Q: The target is a histidine kinase from Hyphomicrobiales: MASTAYAYSLEQDGSNMSKSTAPEVSRYGDQPSHNRPVDLVHLARQSLGDRSLECEILNLFRSQSQLYIDRLARAKSRDERKMAAHTILGSARGIGAWAVAEEAEKVELSGKCAGDLTALRHALDEANAYIGVVLDDA

The starting binder is a nanobody: QVQLQESGGGLVQAGGSLRLSCAASGNTFSDDYMGWYRQAPGKEREFVAAILGGVMAVYADSVKGRFTISRDNAKNTVYLQMNSLKPEDTAVYYCASYGPDYWGQGTQVTVSS

Here is the predicted structure of the unmutated complex.
Amino acid sequence: MASTAYAYSLEQDGSNMSKSTAPEVSRYGDQPSHNRPVDLVHLARQSLGDRSLECEILNLFRSQSQLYIDRLARAKSRDERKMAAHTILGSARGIGAWAVAEEAEKVELSGKCAGDLTALRHALDEANAYIGVVLDDA
Amino acid sequence: QVQLQESGGGLVQAGGSLRLSCAASGNTFSDDYMGWYRQAPGKEREFVAAILGGVMAVYADSVKGRFTISRDNAKNTVYLQMNSLKPEDTAVYYCASYGPDYWGQGTQVTVSS
Repeated sequence: MASTAYAYSLEQDGSNMSKSTAPEVSRYGDQPSHNRPVDLVHLARQSLGDRSLECEILNLFRSQSQLYIDRLARAKSRDERKMAAHTILGSARGIGAWAVAEEAEKVELSGKCAGDLTALRHALDEANAYIGVVLDDA
Repeated sequence: QVQLQESGGGLVQAGGSLRLSCAASGNTFSDDYMGWYRQAPGKEREFVAAILGGVMAVYADSVKGRFTISRDNAKNTVYLQMNSLKPEDTAVYYCASYGPDYWGQGTQVTVSS
């Protein structure tokens, strides 16, 4: 585990061969990966490929994101609104829910108490529906 | 650029406690993701704990109930409180932003039986 890992990041040539070409293609109806509500490659990097951990992160995001968007909708001050939006933003970036992050950032930067949350709610609903599919919670 | 500095490691008896710190210079560390990882000699690095959005904490099964990750909003610092330490927790502990592809020098934790 010497410093070789640092040299790897410098060479970042994207040469990582898809080792799961068949299963990943068959699991997801939507292609390409850029259109997915959650960037599962990003998430797998965070978890070092630990599926149990990935499932825990996704479950936590689904339950907690609903709590924080409700707080955002009920916020009584600019500071409360910014804090709730910031939490959604950081959490979404952490799991790779980039569309949620984009909408949460717009809300945070607006500085308004009465801002429209429709786009953020929509992005969140799409992300959480996708999470349900990924978790196989049937 | 974010620069991460781990501290707080040391030698401790089994059953004891340590608190690791990860201080960030820069501005995005606490907003998105901060993870703790560890690596014992001759083993692959493994996930320990992470905090997302400054509030959402997750843990590896091997440390649940014993370790707590937290964030100090005022100091741009993330902590890993380690209780009920076992010899198997002996490793170099690293903090990293956005996963395991980049991290610093780490801090050694040694748990003696």

Where do they meet?

A: On a mostly helical surface. Binder Leu52, Met56 and Val58 in CDR2 cover a patch including target Ile57, Leu60 and Gly94. Binder Tyr33, Tyr37 and Gly99 hydrogen-bond to target Gln46, and binder Lys64 pairs with target Glu56. Numbering is sequential along each chain, not by an antibody scheme. All structures and outcomes here are computed, not measured.

Q: What do the binder changes Gly54Asp and Tyr98Asp do?

A: Predicted affinity rises, and both enter the baseline. In CDR2, Asp54 hydrogen-bonds to target His86, where glycine had no stable contact. In CDR3, Tyr98 rested on target His42, whereas Asp98 only grazes that area. The pose shifts, and neither change can take sole credit.

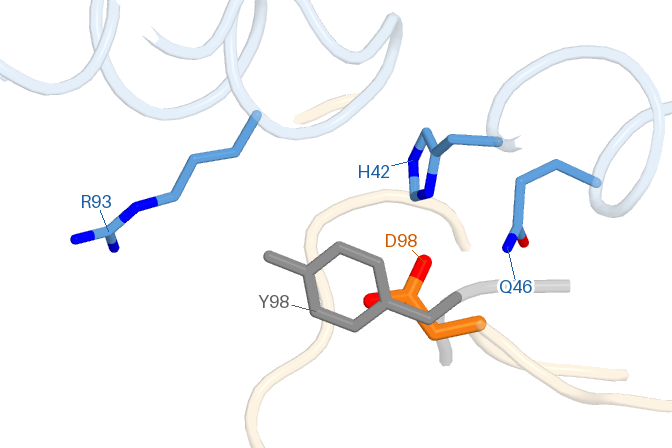
Tyr98Asp with target His42, Gln46 and Arg93, showing the old side chain in gray, the new in orange and target residues in blue. Only one of the repeated predictions is pictured each time, with dashes for its possible hydrogen bonds; the discussion ignores those that don't recur across predictions.

Q: What about Asp32Trp with Asp98Leu?

A: Predicted affinity falls sharply, so the baseline stays. Asp32 in CDR1 lay against target Arg93, but tryptophan finds no lasting partner. Leu98 meets target Gln46 in a shifted pose. Removing two negative charges near target arginines may be the cost.

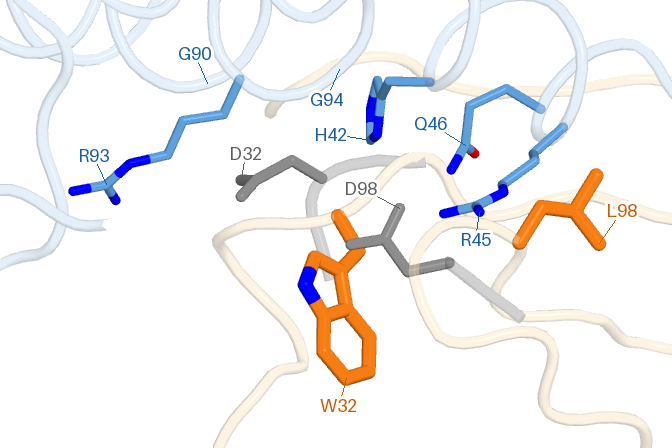
Asp98Leu and Asp32Trp with target Arg45, Gln46 and Arg93.

Q: And Tyr33Met with Gly99Asn?

A: This design is less likely to bind, by the model. Met33 still touches target Gln46 but cannot make tyrosine's hydrogen bond to its backbone. Asn99 loses glycine's faint contacts with target Arg45 and Gln46. Either could matter.

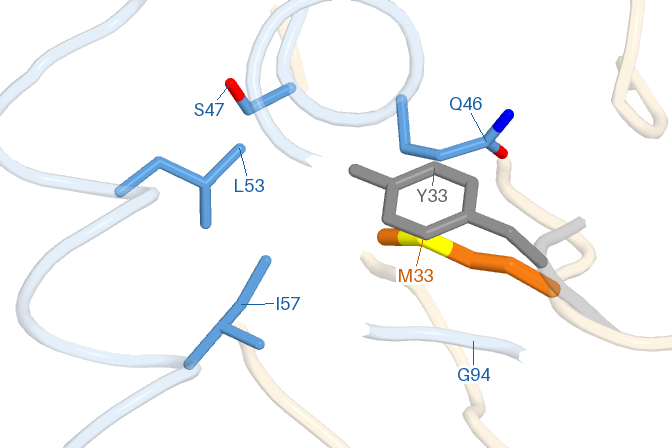
Tyr33Met with target Gln46, Leu53 and Ile57.

Q: How do Tyr33Leu and Tyr59Phe fare?

A: Predicted affinity decreases. Leu33 reaches target Ile57 as well as Gln46, but again gives up the hydrogen bond. Binder position 59 only brushes target Glu56 with either ring, so losing Tyr33 seems the likelier cause.

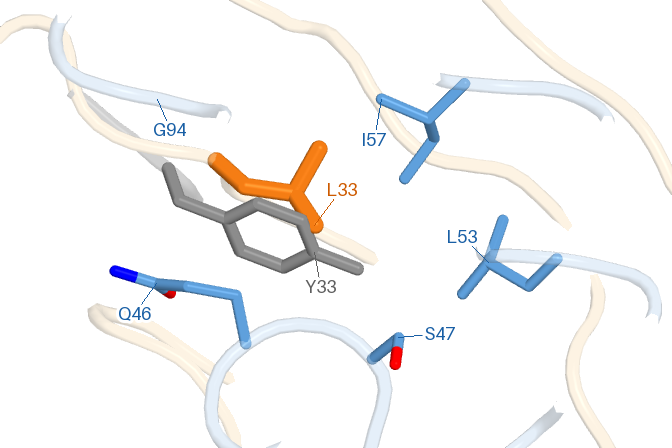
Tyr33Leu with target Gln46, Leu53 and Ile57.

Q: What does Leu52Tyr do alone?

A: It increases predicted affinity and joins the baseline. Leucine touched target Gly94 and Ile95. Tyrosine keeps both, adds target Ile57, Ser91 and Gln46, and hydrogen-bonds to that glutamine. A ring with a polar tip plausibly suits this partly nonpolar spot, even though binder Tyr33 and Asp54 lose their hydrogen bonds.

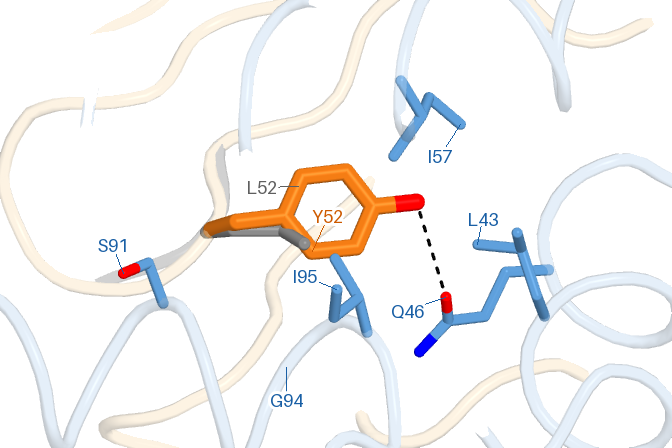
Leu52Tyr with target Gln46, Ile57 and Ser91, the old binder laid onto the new pose.

Q: What happens with Tyr52Leu and Met56His?

A: The design is far less likely to bind, by the model, and has no reliable placement. Met56 lay against target Leu60, Phe61 and Gln64. Since Leu52 merely restores the previous baseline, the lost pose points to histidine, perhaps too polar and rigid for that patch.

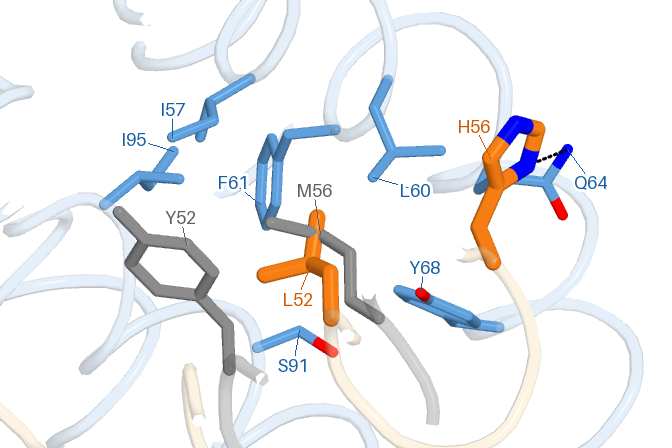
Tyr52Leu and Met56His with target Ile57, Leu60, Phe61 and Gln64.

Q: And Val58Tyr?

A: Predicted affinity falls steeply. Valine sat against target Ile57; tyrosine also reaches target Leu60, while binder Tyr52 stops nestling against target Gln46. The ring may crowd the interface, but these contacts don't explain so large a drop.

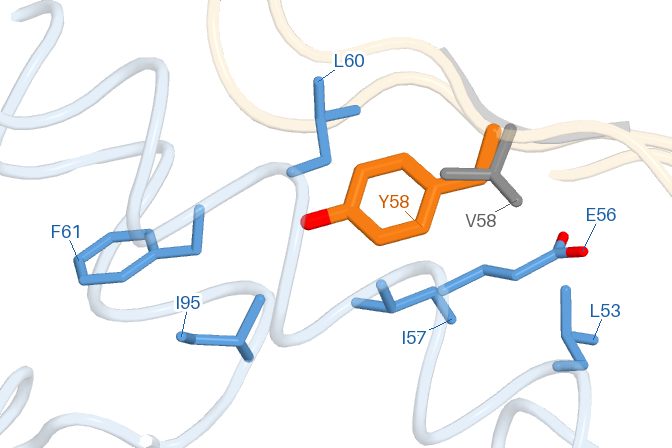
Val58Tyr with target Leu53, Ile57 and Leu60.

Q: How does Tyr33Thr compare?

A: It is less likely to bind, by the model. Threonine keeps the contact with target Gln46 and adds a hydrogen bond to it. However, the pose moves, and binder Tyr52 loses its own bond to that residue and its contact with target Ile95. The larger Tyr33 may help position its neighbors.

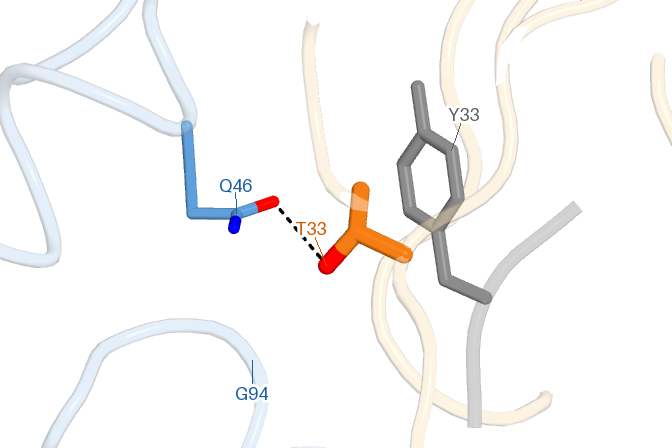
Tyr33Thr with target Gln46 and Gly94.

Q: What about Val55Ile together with Val58Tyr?

A: Predicted affinity decreases greatly, and no trustworthy pose emerges. Val55 only skimmed target Gln64, Tyr68 and Thr87, while Val58 met target Ile57. Tyr58 is already damaging alone, and Ile55 does not rescue it.

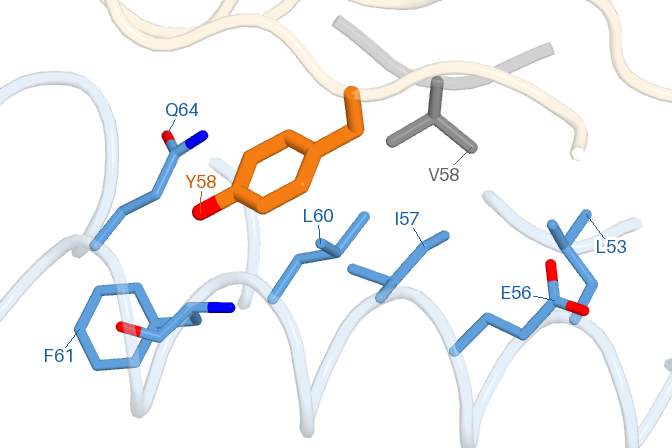
Val58Tyr with target Glu56, Ile57 and Leu60.

Q: What comes of Tyr33Arg and Tyr52Phe?

A: Predicted affinity falls. Arg33 adds a hydrogen bond to the existing contact with target Gln46. Phe52, lacking the hydroxyl, keeps target Ile57, Gly94 and Ile95 but loses Gln46 and Ser91. This round cannot separate the two effects.

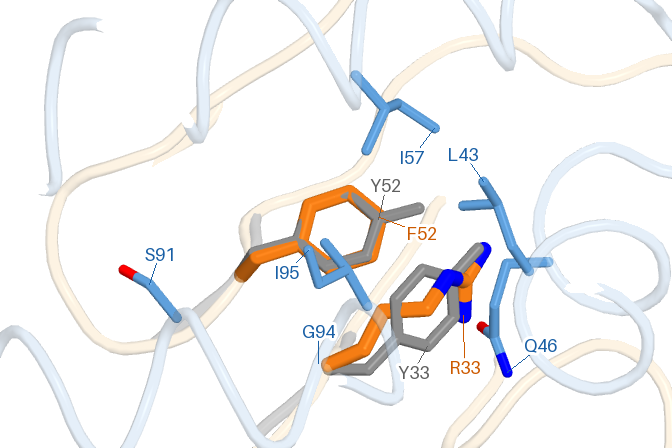
Tyr52Phe and Tyr33Arg with target Gln46, Ile57 and Ser91.

Q: And Tyr52Arg with Val55Lys?

A: By the model, this design is much less likely to bind. It cannot be placed with confidence, so its contacts are unknown. Two new positive charges probably suit the region poorly, especially where Tyr52 lay against target Ile57 and Ile95.

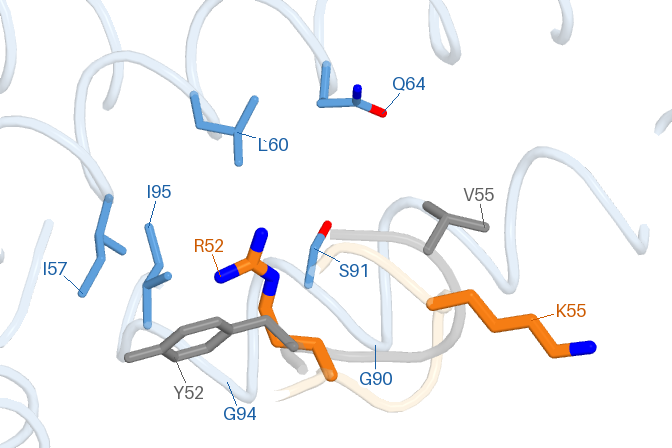
Tyr52Arg and Val55Lys with target Ile57, Gln64 and Ile95, the variant laid onto the earlier pose.

Q: What does Pro100Phe do?

A: Predicted affinity is about unchanged, and the baseline keeps proline. That CDR3 residue touched target Arg45; phenylalanine also covers target Gln46 and Leu48, and binder Asp98 gains a hydrogen bond to target His42. The extra contact brings no evident benefit.

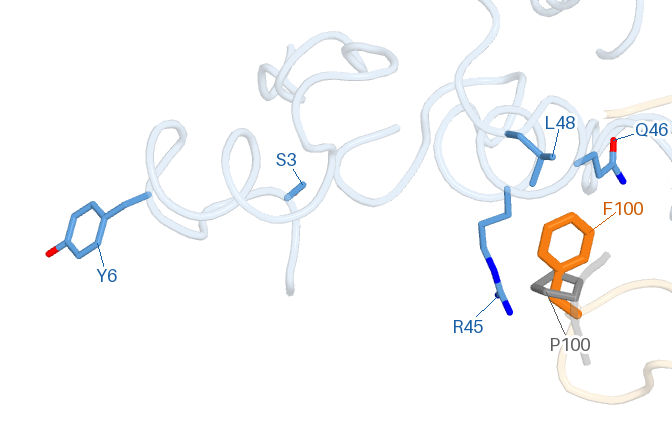
Pro100Phe with target Arg45, Gln46 and Leu48.

Q: How about Tyr52Ile and Asp101Asn?

A: Predicted affinity rises, and both pass into the baseline. Ile52 keeps target Ile57, Ser91 and Gly94 but gives up Gln46 and Ile95. Asn101 loses aspartate's salt bridge to target Arg45. Meanwhile, binder Tyr33, Val55 and Val58 gain contacts with target Ile57, Thr87 and Glu56, respectively. A compact, branched residue may let its neighbors settle closer, though neither change is tested alone.

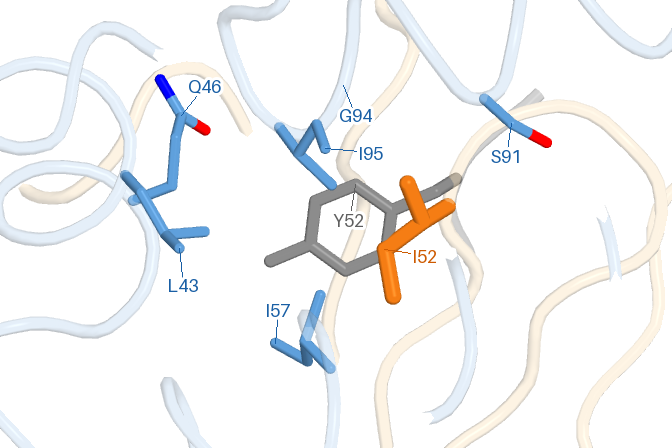
Tyr52Ile with target Ile57, Ser91 and Gly94.

Q: What follows from Asp54Asn and Gly99Ala?

A: Predicted affinity decreases sharply. Asn54 loses a faint contact with target His86. Gly99's backbone hydrogen-bonded to target Gln46, which alanine only grazes in a shifted pose. Even a methyl group may disturb this stretch of CDR3, although the lost charge could contribute.

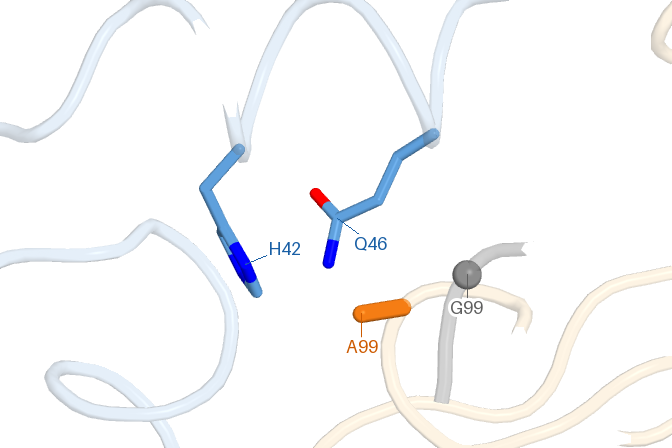
Gly99Ala with target His42 and Gln46, the old binder laid onto the new pose.

Q: And Asp32Tyr with Tyr59Leu?

A: The result is less likely to bind, by the model. Tyr32 keeps target Arg93, hydrogen-bonds to it and adds Gly90. Binder position 59 leaves the edge of target Glu56 for Tyr6 and Tyr8 near the target's N-terminus. The pose shifts and binder Lys64 loses its salt bridge, which may outweigh those gains.

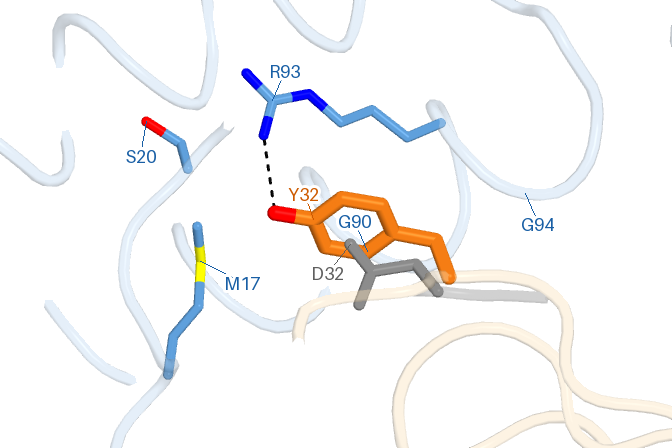
Asp32Tyr with target Gly90 and Arg93, the old binder laid onto the new pose.

Q: What do Ala57Tyr and Asp98Leu give?

A: Predicted affinity falls. Binder position 57 hardly reaches target Leu60 either way. Asp98 hydrogen-bonded to target Gln46, whereas leucine has no stable partner, and binder Pro100 and Trp103 come off target Leu48. A loosened CDR3 is a plausible cause.

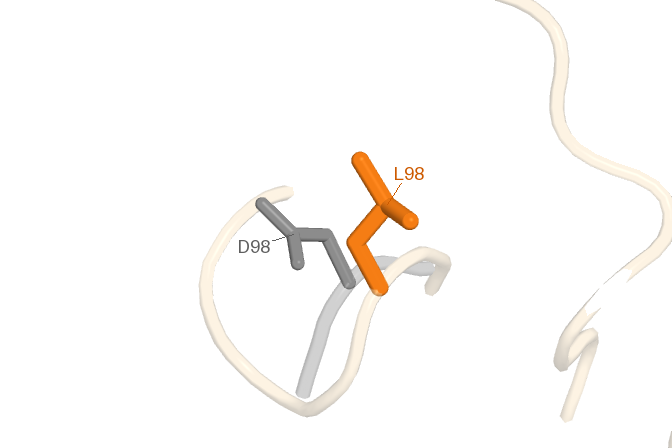
Asp98Leu, the old binder laid onto the new pose, with no target residue close enough to draw.

Q: Which design is best overall?

A: The one carrying Leu52Ile, Gly54Asp, Tyr98Asp and Asp101Asn, with predicted affinity far above the start: QVQLQESGGGLVQAGGSLRLSCAASGNTFSDDYMGWYRQAPGKEREFVAAIIGDVMAVYADSVKGRFTISRDNAKNTVYLQMNSLKPEDTAVYYCASDGPNYWGQGTQVTVSS

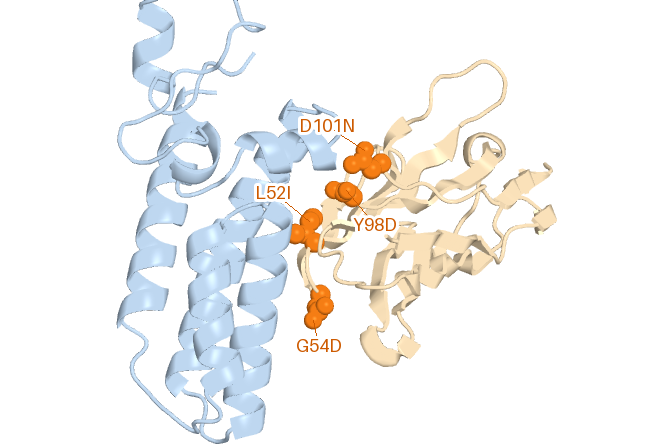
The final complex, with the target pale blue, the binder pale orange and side chains that differ from the start as orange spheres.

Q: What does this target want from a binder?

A: The predictions favor a largely nonpolar CDR2 face against target Ile57, Leu60, Phe61 and Gly94: Ile52, flexible Met56 and small Val58. Tyrosine also serves at 52, and isoleucine's advantage appears only alongside Asn101. Around target Gln46, they favor binder Tyr33 for its ring, and Asp98 and Gly99 for hydrogen bonds. Binder Tyr37, Pro100 and Trp103 cover target Leu48, while binder Asp32 and Lys64 meet the oppositely charged target Arg93 and Glu56.

They disfavor replacing Tyr33, or placing tyrosine at 58 or histidine at 56. Paired changes also suggest avoiding positive charges at 52 and 55, aromatics at 32, leucine at 98 and side chains at 99. Added contacts alone do not reliably raise predicted affinity.